Interviewer: The target is the phosphomevalonate dehydratase small subunit-like domain-containing protein from Nitrososphaeria.

Target sequence: MEINCKKIVKGKTEGSILLLQKPINFLGMANTKTGEITISNQGQRTYKLRDKILVFPNSVGSSVGAYTIFALKYNTNSPNGMICTNKVDITTASGCAISDIPLALIDQDNYNLLVRTIDSYSIQSNEIRVTLDTEREIINVDLNKSL

Starting minibinder sequence: YLEKAFKEFKNYKGFVSVKSKRFFENGEIKKLKAEIVFKSGYPFEALLAIVQLLDAFLKEYGVLLSDLKVKVKIEELKGLGLNKYKVEIIRIN

Predicted complex (target, then binder):
């Protein structure tokens, strides 16, 4: 499955998808030493960022987010790439740029398509590979499950 | 925008010094190199200064972040209690 995107920080990378459906406050939710992000939604759920393509709607919070992203990268605990919807704030974009983490935007329709697609696959598989190519402005989602 | 940002760096706690050089090709900005020195123990303030530098560069030259490659290298001067942040902002279009 191919999805068009808008480049924000250049790079080509790949990883397992981590799709989060809540806004991210990197300072408040990420532990830079463990590489874990905690989402509170009627209970706490913790996810590893390392080796992931992180997909999320938007960031929220203070300008300190760039510091958190850089610290994640410095500790080798950052996602391989990041994809968000709509506009990205300068703090998130700057944090990715100084950390050499590829960053792209997708529109709301493509985000919703991606959510529906992953939901239909979650019963059959726990890991979906994504390639982010910001130079070509293409996201490739590998749905080719054998047989 | 750049000169204002450099003057404002004095207000960051732990700031020691900054030096920079700009490189032009055909009258257009191609690259900025900066060395920003902070006392050890102020990594947050150093990263804020780097973000401010990047924002000032975008505004000064009217370029997009997607047109740039940014490199940041940290040199720890442990015997001096200093960290040197070597920043390169390179226009790739």
């Amino acid at each position: 499955m191919e999805i068009n995107c808008k480049k924000i920080v250049k790079g080509k990378t790949e990883g397992s998808i981590l799709l989060l459906q809540k806004p991210i406050n990197f300072l408040g939710m990420a532990n830079t030493k463990t590489g874990e992000i905690t989402i509170s939604n009627q209970g706490q759920r913790t996810y590893k960022l390392r080796d992931k393509i992180l997909v999320f709607p938007n960031s929220v919070g203070s300008s300190v987010g760039a510091y958190t992203i850089f610290a994640l990268k410095y500790n080798t605990n950052s996602p391989n790439g990041m994809i968000c919807t709509n506009k990205v704030d300068i703090t998130t974009a700057s944090g990715c740029a100084i950390s050499d983490i590829p960053l792209a935007l997708i529109d709301q329709d493509n985000y919703n398509l991606l959510v529906r697609t992953i939901d239909s696959y979650s019963i059959q598989s726990n890991e979906i590979r994504v390639t982010l190519d910001t130079e070509r402005e293409i996201i490739n989602v590998d749905l080719n499950k054998s047989l | 925008y750049l000169e204002k940002a450099f003057k404002e760096f004095k207000n960051y706690k732990g700031f020691v010094s900054v030096k920079s050089k700009r490189f032009f090709e055909n009258g257009e900005i191609k690259k900025l190199k900066a060395e920003i020195v902070f006392k050890s123990g102020y990594p947050f303030e150093a990263l804020l200064a780097i973000v401010q530098l990047l924002d000032a560069f975008l505004k000064e030259y009217g370029v997009l972040l997607s047109d740039l490659k940014v490199k940041v290298k940290i040199e720890e001067l442990k015997g001096l209690g200093l960290n040197k942040y070597k920043v390169e902002i390179i226009r790739i279009n």

Designer: All structures here are computer models, and the effects on binding are predicted from them, not measured.

Interviewer: What happens on changing the binder's valine 72 to tryptophan?

Designer: Predicted binding is weaker. Val72, in strand 3, rests against the target's Phe70 and Ile98, whereas the variant has no reliable placement on the target. The double ring may be too large there.

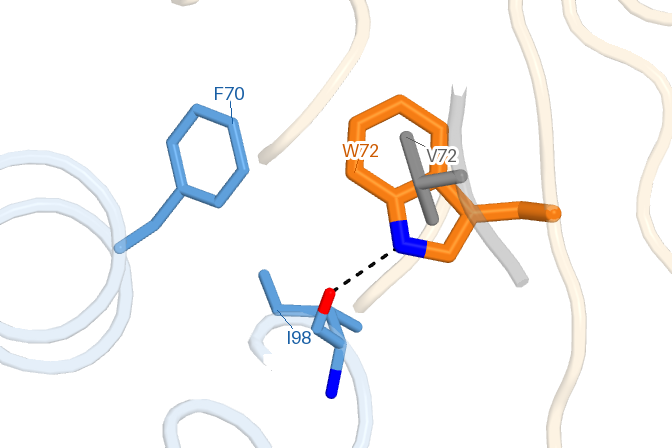
Valine 72 to tryptophan near target Phe70 and Ile98, with the old side chain gray, the new one orange and target residues blue. Throughout, dashed lines are the polar contacts of just the one model drawn; a bond that most other predictions lack is treated as absent in the text.

Interviewer: And the binder's isoleucine 92 to leucine?

Designer: The modelled interface holds about level, so the starting design remains the incumbent. Either loop residue touches the target's Lys10, which seems indifferent to where the side chain branches.

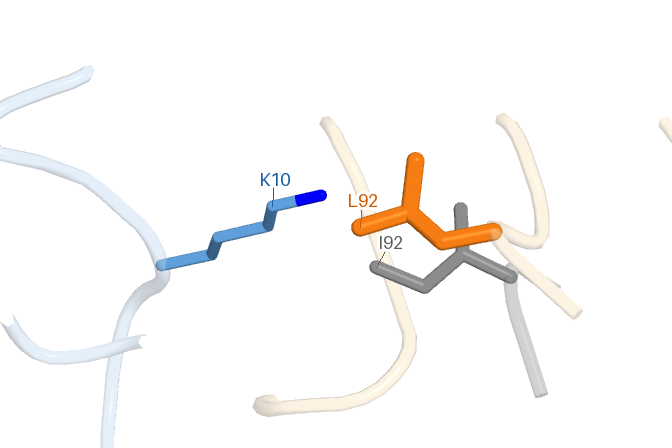
Isoleucine 92 to leucine, beside target Lys10.

Interviewer: What about leucine 65 to alanine?

Designer: The modelled interface deteriorates sharply. Leu65 reaches from a binder loop to the target's helical Ala93 and Ala97, and with alanine no convincing complex emerges. A lone methyl group probably cannot cover those small nonpolar residues.

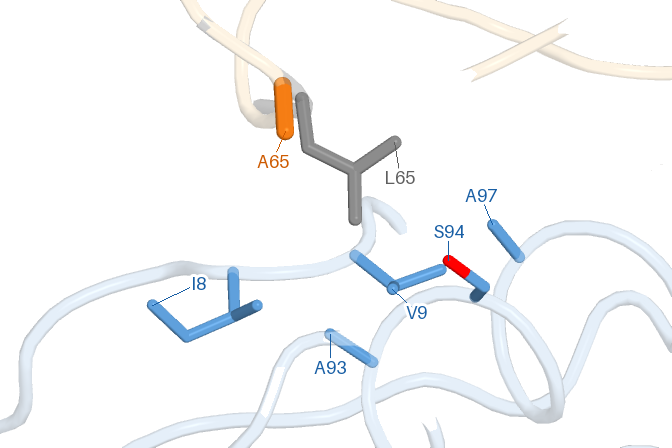
Leucine 65 to alanine, overlaid on the earlier design's pose, near target Val9, Ala93 and Ala97.

Interviewer: How does leucine 48 to aspartate fare?

Designer: Predicted binding is stronger, and this variant becomes the incumbent. Position 48, in the binder's helix 2, only grazes the target's Ser63 before and after. The contacts don't explain why a negative charge does better than a nonpolar group.

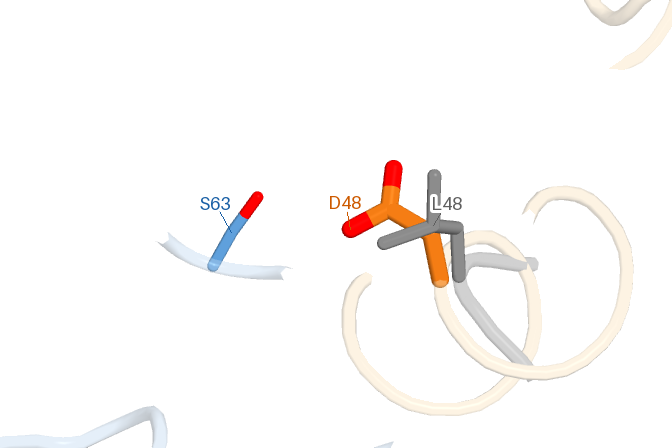
Leucine 48 to aspartate, beside target Ser63.

Interviewer: With Asp48 in the binder, what does leucine 54 to tryptophan do?

Designer: It makes predicted binding much weaker. Leu54, on helix 2, lies against the target's Ser94, and tryptophan leaves the binder's position uncertain. There may be too little room between the helices for its rings.

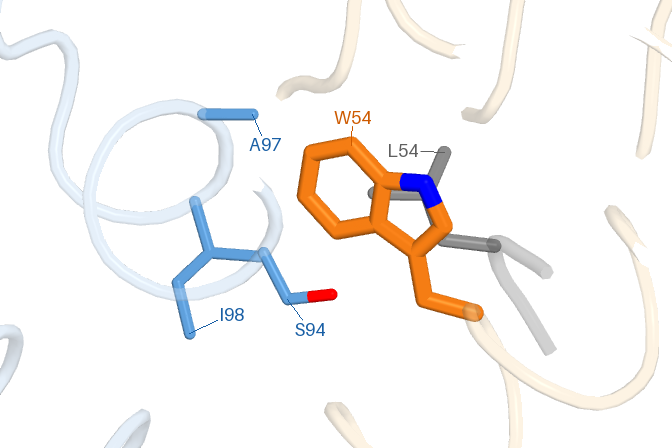
Leucine 54 to tryptophan, with target Ser94, Ala97 and Ile98.

Interviewer: And leucine 65 to tryptophan?

Designer: The modelled interface deteriorates badly. The incumbent's Leu65 meets the target's Val9, Ala93 and Ala97, but the variant cannot be placed with confidence. Since alanine also loses, this patch appears to suit a medium-sized side chain.

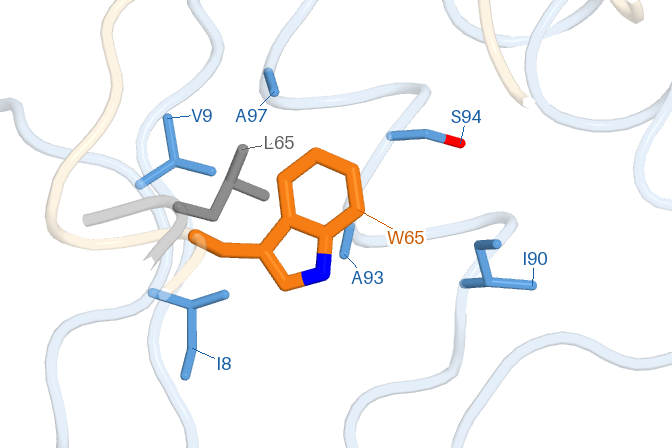
Leucine 65 to tryptophan, near target Val9, Ala93 and Ala97.

Interviewer: What comes of serine 66 to isoleucine?

Designer: Predicted binding weakens. In its binder loop, Ser66 touches the target's strand residues Lys7 and Ile8, making a backbone-to-backbone hydrogen bond with Ile8. Isoleucine adds target Val9 and Lys10, but that bond disappears, and the binder's Leu65 loses Val9. The added bulk may disturb how the loop sits.

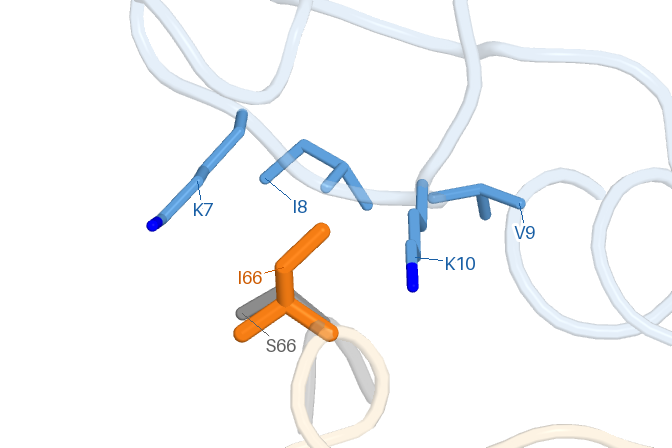
Serine 66 to isoleucine, along target Lys7, Ile8, Val9 and Lys10.

Interviewer: What about valine 72 to phenylalanine?

Designer: The modelled interface improves greatly, and the change is carried forward. Phe72 meets the same target residues as valine, Phe70 and Ile98, and its single ring plausibly fills that nonpolar space better. Elsewhere, the binder's Val51 and Asp55 gain contact with target Ile90, while its Leu47 loses target Phe70, suggesting that the binder settles a little differently.

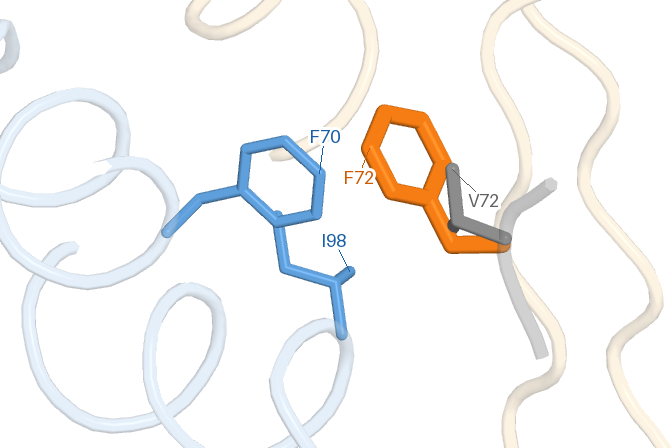
Valine 72 to phenylalanine, with target Phe70 and Ile98.

Interviewer: On that incumbent, how does leucine 54 to tyrosine do?

Designer: Predicted binding is far weaker. Leucine's contact with target Ser94 gives way to a complex too uncertain to interpret. As with tryptophan, an aromatic side chain probably crowds the target's helix.

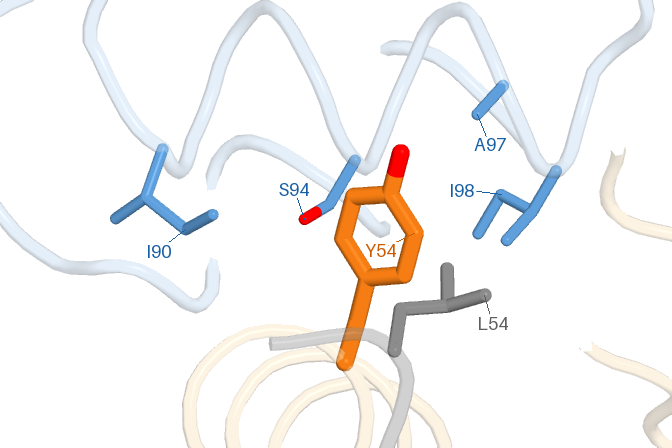
Leucine 54 to tyrosine, with target Ile90, Ser94, Ala97 and Ile98.

Interviewer: And serine 66 to tyrosine?

Designer: The modelled interface deteriorates markedly. Tyrosine keeps serine's contacts and backbone bond, reaches target Val9 and Lys10, and hydrogen-bonds to target Thr134 and Glu135. The binder's Phe44 also picks up target Leu27. These gains don't account for the result, though the loop may accommodate bulk poorly.

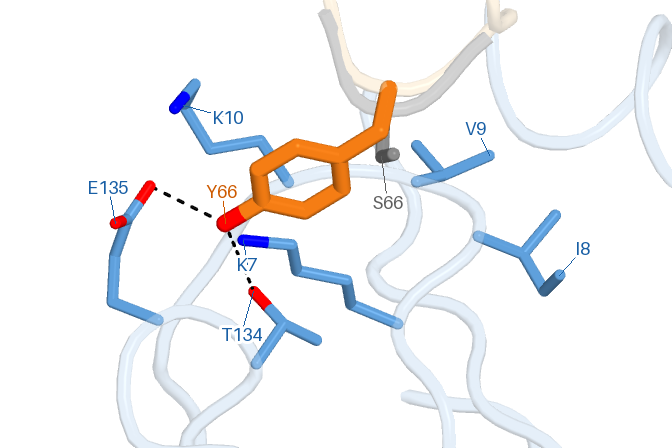
Serine 66 to tyrosine, with target Lys7 through Lys10, Thr134 and Glu135.

Interviewer: What does valine 51 to arginine do?

Designer: Much weaker binding is predicted. Val51, on the binder's helix 2, nestles against target Ile90 and Ser94, and arginine yields no dependable arrangement. A long, charged side chain is presumably hard to bury there.

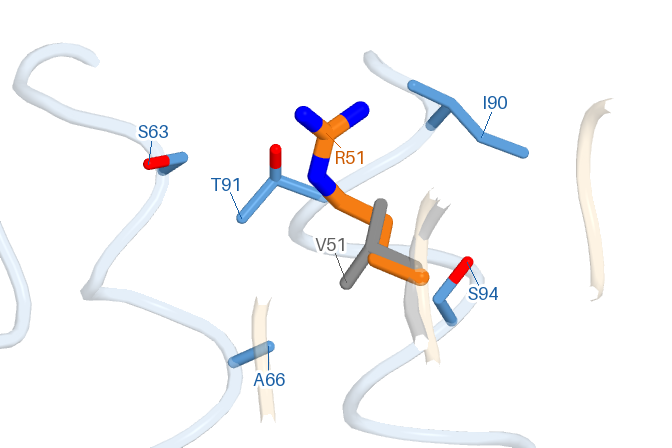
Valine 51 to arginine, overlaid on the earlier design's pose, near target Ile90, Thr91 and Ser94.

Interviewer: How about leucine 47 to alanine?

Designer: The modelled interface deteriorates severely. This helix 2 position still touches target Tyr67, but the binder's Phe44 loses that ring, while its Val51 gains target Ser63. Leucine's bulk may support the surrounding packing.

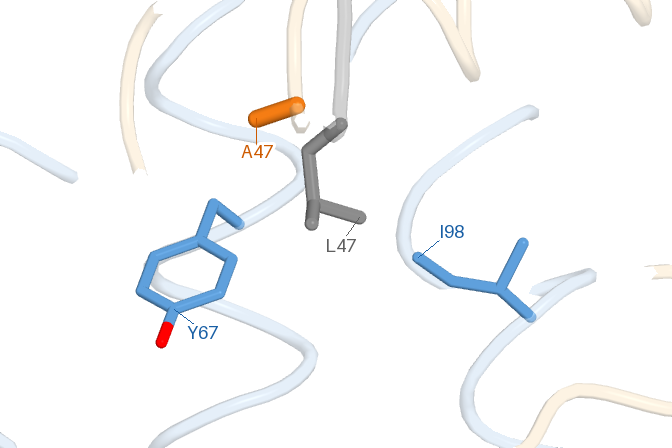
Leucine 47 to alanine, with target Tyr67 and Ile98.

Interviewer: And leucine 58 to phenylalanine?

Designer: Predicted binding weakens greatly. Leu58, farther along helix 2, only brushes target Ile90, yet phenylalanine leaves no trustworthy bound model. So faint a contact offers little explanation.

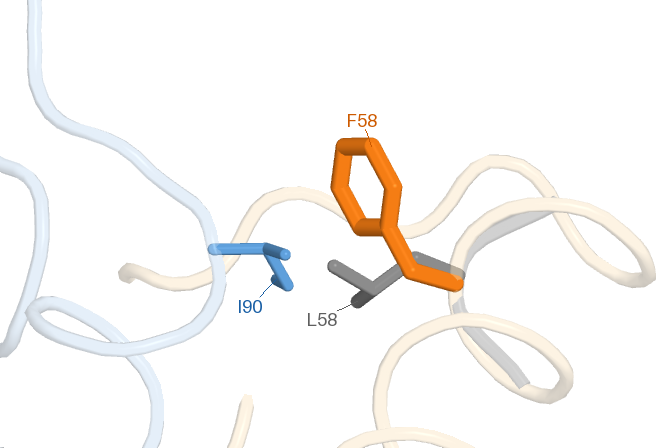
Leucine 58 to phenylalanine, overlaid on the earlier design's pose, beside target Ile90.

Interviewer: What happens with phenylalanine 72 to tyrosine?

Designer: The modelled interface deteriorates steeply. Phe72 sits against target Phe70 and Ile98, while the tyrosine variant has no reliable placement. The only addition is a hydroxyl, which may lack room or a hydrogen-bond partner on this nonpolar surface.

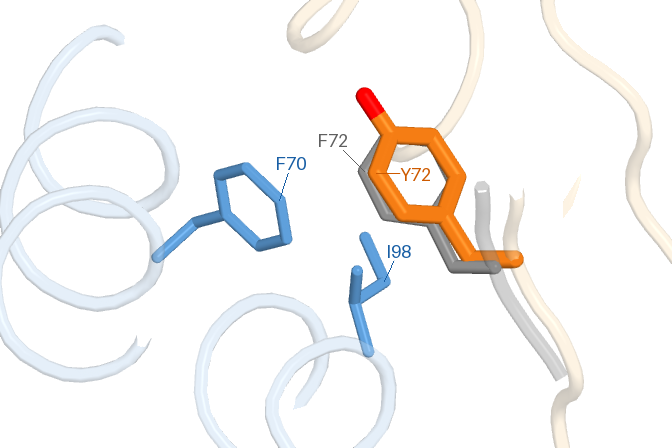
Phenylalanine 72 to tyrosine, with target Phe70 and Ile98.

Interviewer: And valine 51 to isoleucine?

Designer: Predicted binding is much weaker. Valine fits against target Ile90 and Ser94, but one extra carbon puts the whole arrangement in doubt. Together with arginine, this suggests tight space, even for an uncharged residue.

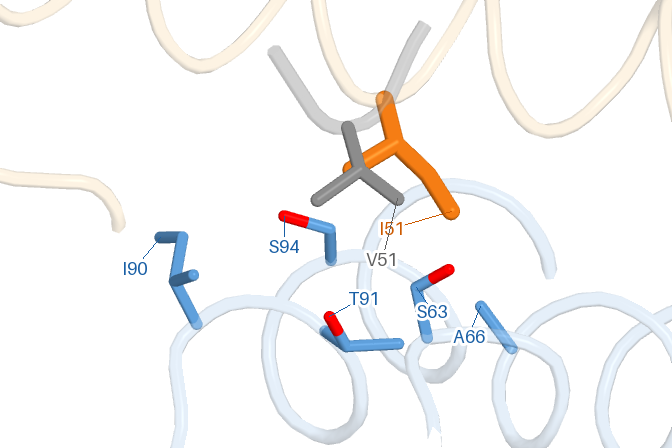
Valine 51 to isoleucine, near target Ile90, Thr91 and Ser94.

Interviewer: What follows from isoleucine 50 to methionine?

Designer: The modelled interface deteriorates substantially. Ile50, on helix 2, scarcely reaches target Ile98, and methionine makes fuller contact, so the contacts don't explain the loss. Isoleucine might matter for the binder's own packing.

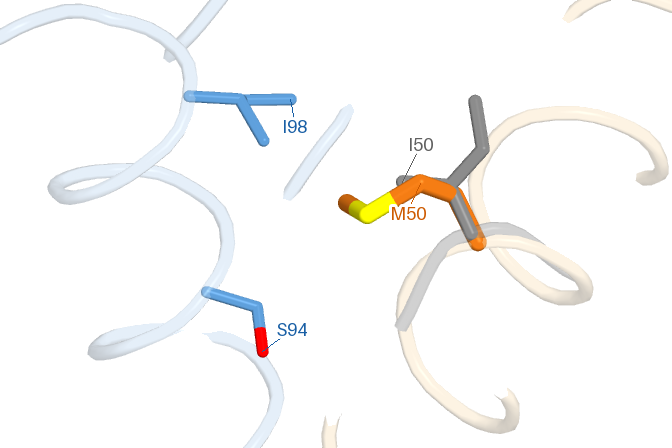
Isoleucine 50 to methionine, with target Ser94 and Ile98.

Interviewer: How does serine 66 to phenylalanine fare?

Designer: Predicted binding comes out far weaker. The ring adds target Val9, Lys10, Thr134 and Glu135 to serine's contacts, and the backbone bond to target Ile8 survives. All three larger replacements lose, with or without that bond, so size seems the likelier problem.

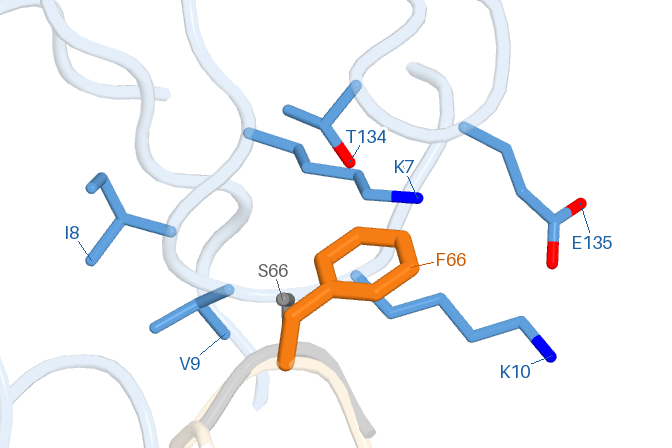
Serine 66 to phenylalanine, with target Lys7 through Lys10, Thr134 and Glu135.

Interviewer: What about leucine 47 to phenylalanine?

Designer: The modelled interface improves, making this variant the incumbent. Leucine touches only target Tyr67, whereas phenylalanine also reaches target Phe70 and Ile98. Given the loss with alanine, this aromatic, largely nonpolar patch seems to reward fuller coverage.

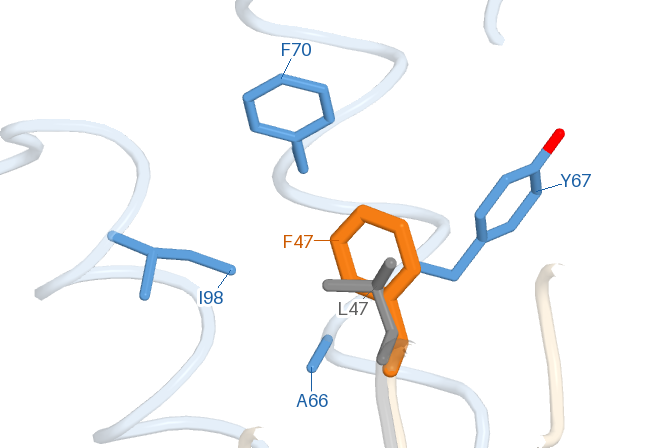
Leucine 47 to phenylalanine, with target Ala66, Tyr67, Phe70 and Ile98.

Interviewer: Which design ranks best overall?

Designer: The one combining leucine 48 to aspartate, valine 72 to phenylalanine and leucine 47 to phenylalanine. Its predicted binding is far stronger than the starting design's, and its interface is modelled with confidence.

Its sequence: YLEKAFKEFKNYKGFVSVKSKRFFENGEIKKLKAEIVFKSGYPFEAFDAIVQLLDAFLKEYGVLLSDLKVKFKIEELKGLGLNKYKVEIIRIN

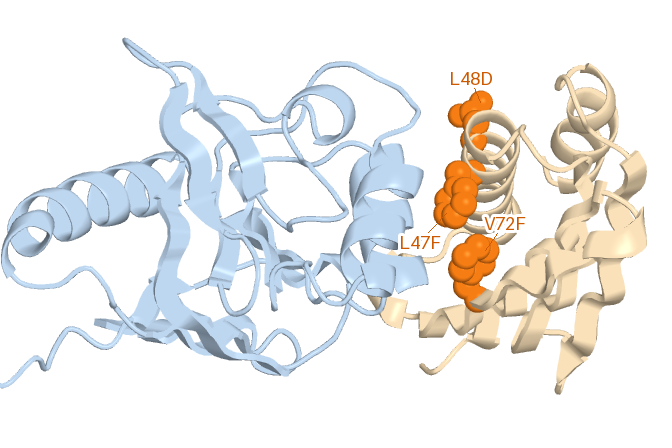
The whole final complex, with the target pale blue, the binder pale orange and side chains that differ from the start as orange spheres.

Interviewer: What does this target want from a binder?

Designer: The predictions favor phenylalanine at binder positions 47 and 72, together covering the target's Tyr67, Phe70 and Ile98. Along the target's helical surface from Ile90 to Ala97, they favor closely sized aliphatic residues: the binder's Val51, Leu54 and Leu65. A small serine is preferred at 66, where the backbone pairs with target Ile8.

The binder's Asp48, Ile50 and Leu58 are also favored, for less clear reasons, and position 92 accepts isoleucine or leucine. Its Pro43, Phe44, Asp55, Val70 and Ile74 touch the target too, but no variant tests them.

The predictions disfavor shrinking 47 or 65 to alanine, enlarging 51 or 66, aromatic rings at 54 or 58, methionine at 50, tryptophan at 65 or 72, and tyrosine at 72. Extra contacts alone do not ensure stronger predicted binding; the side chain's size and polarity apparently have to suit the site.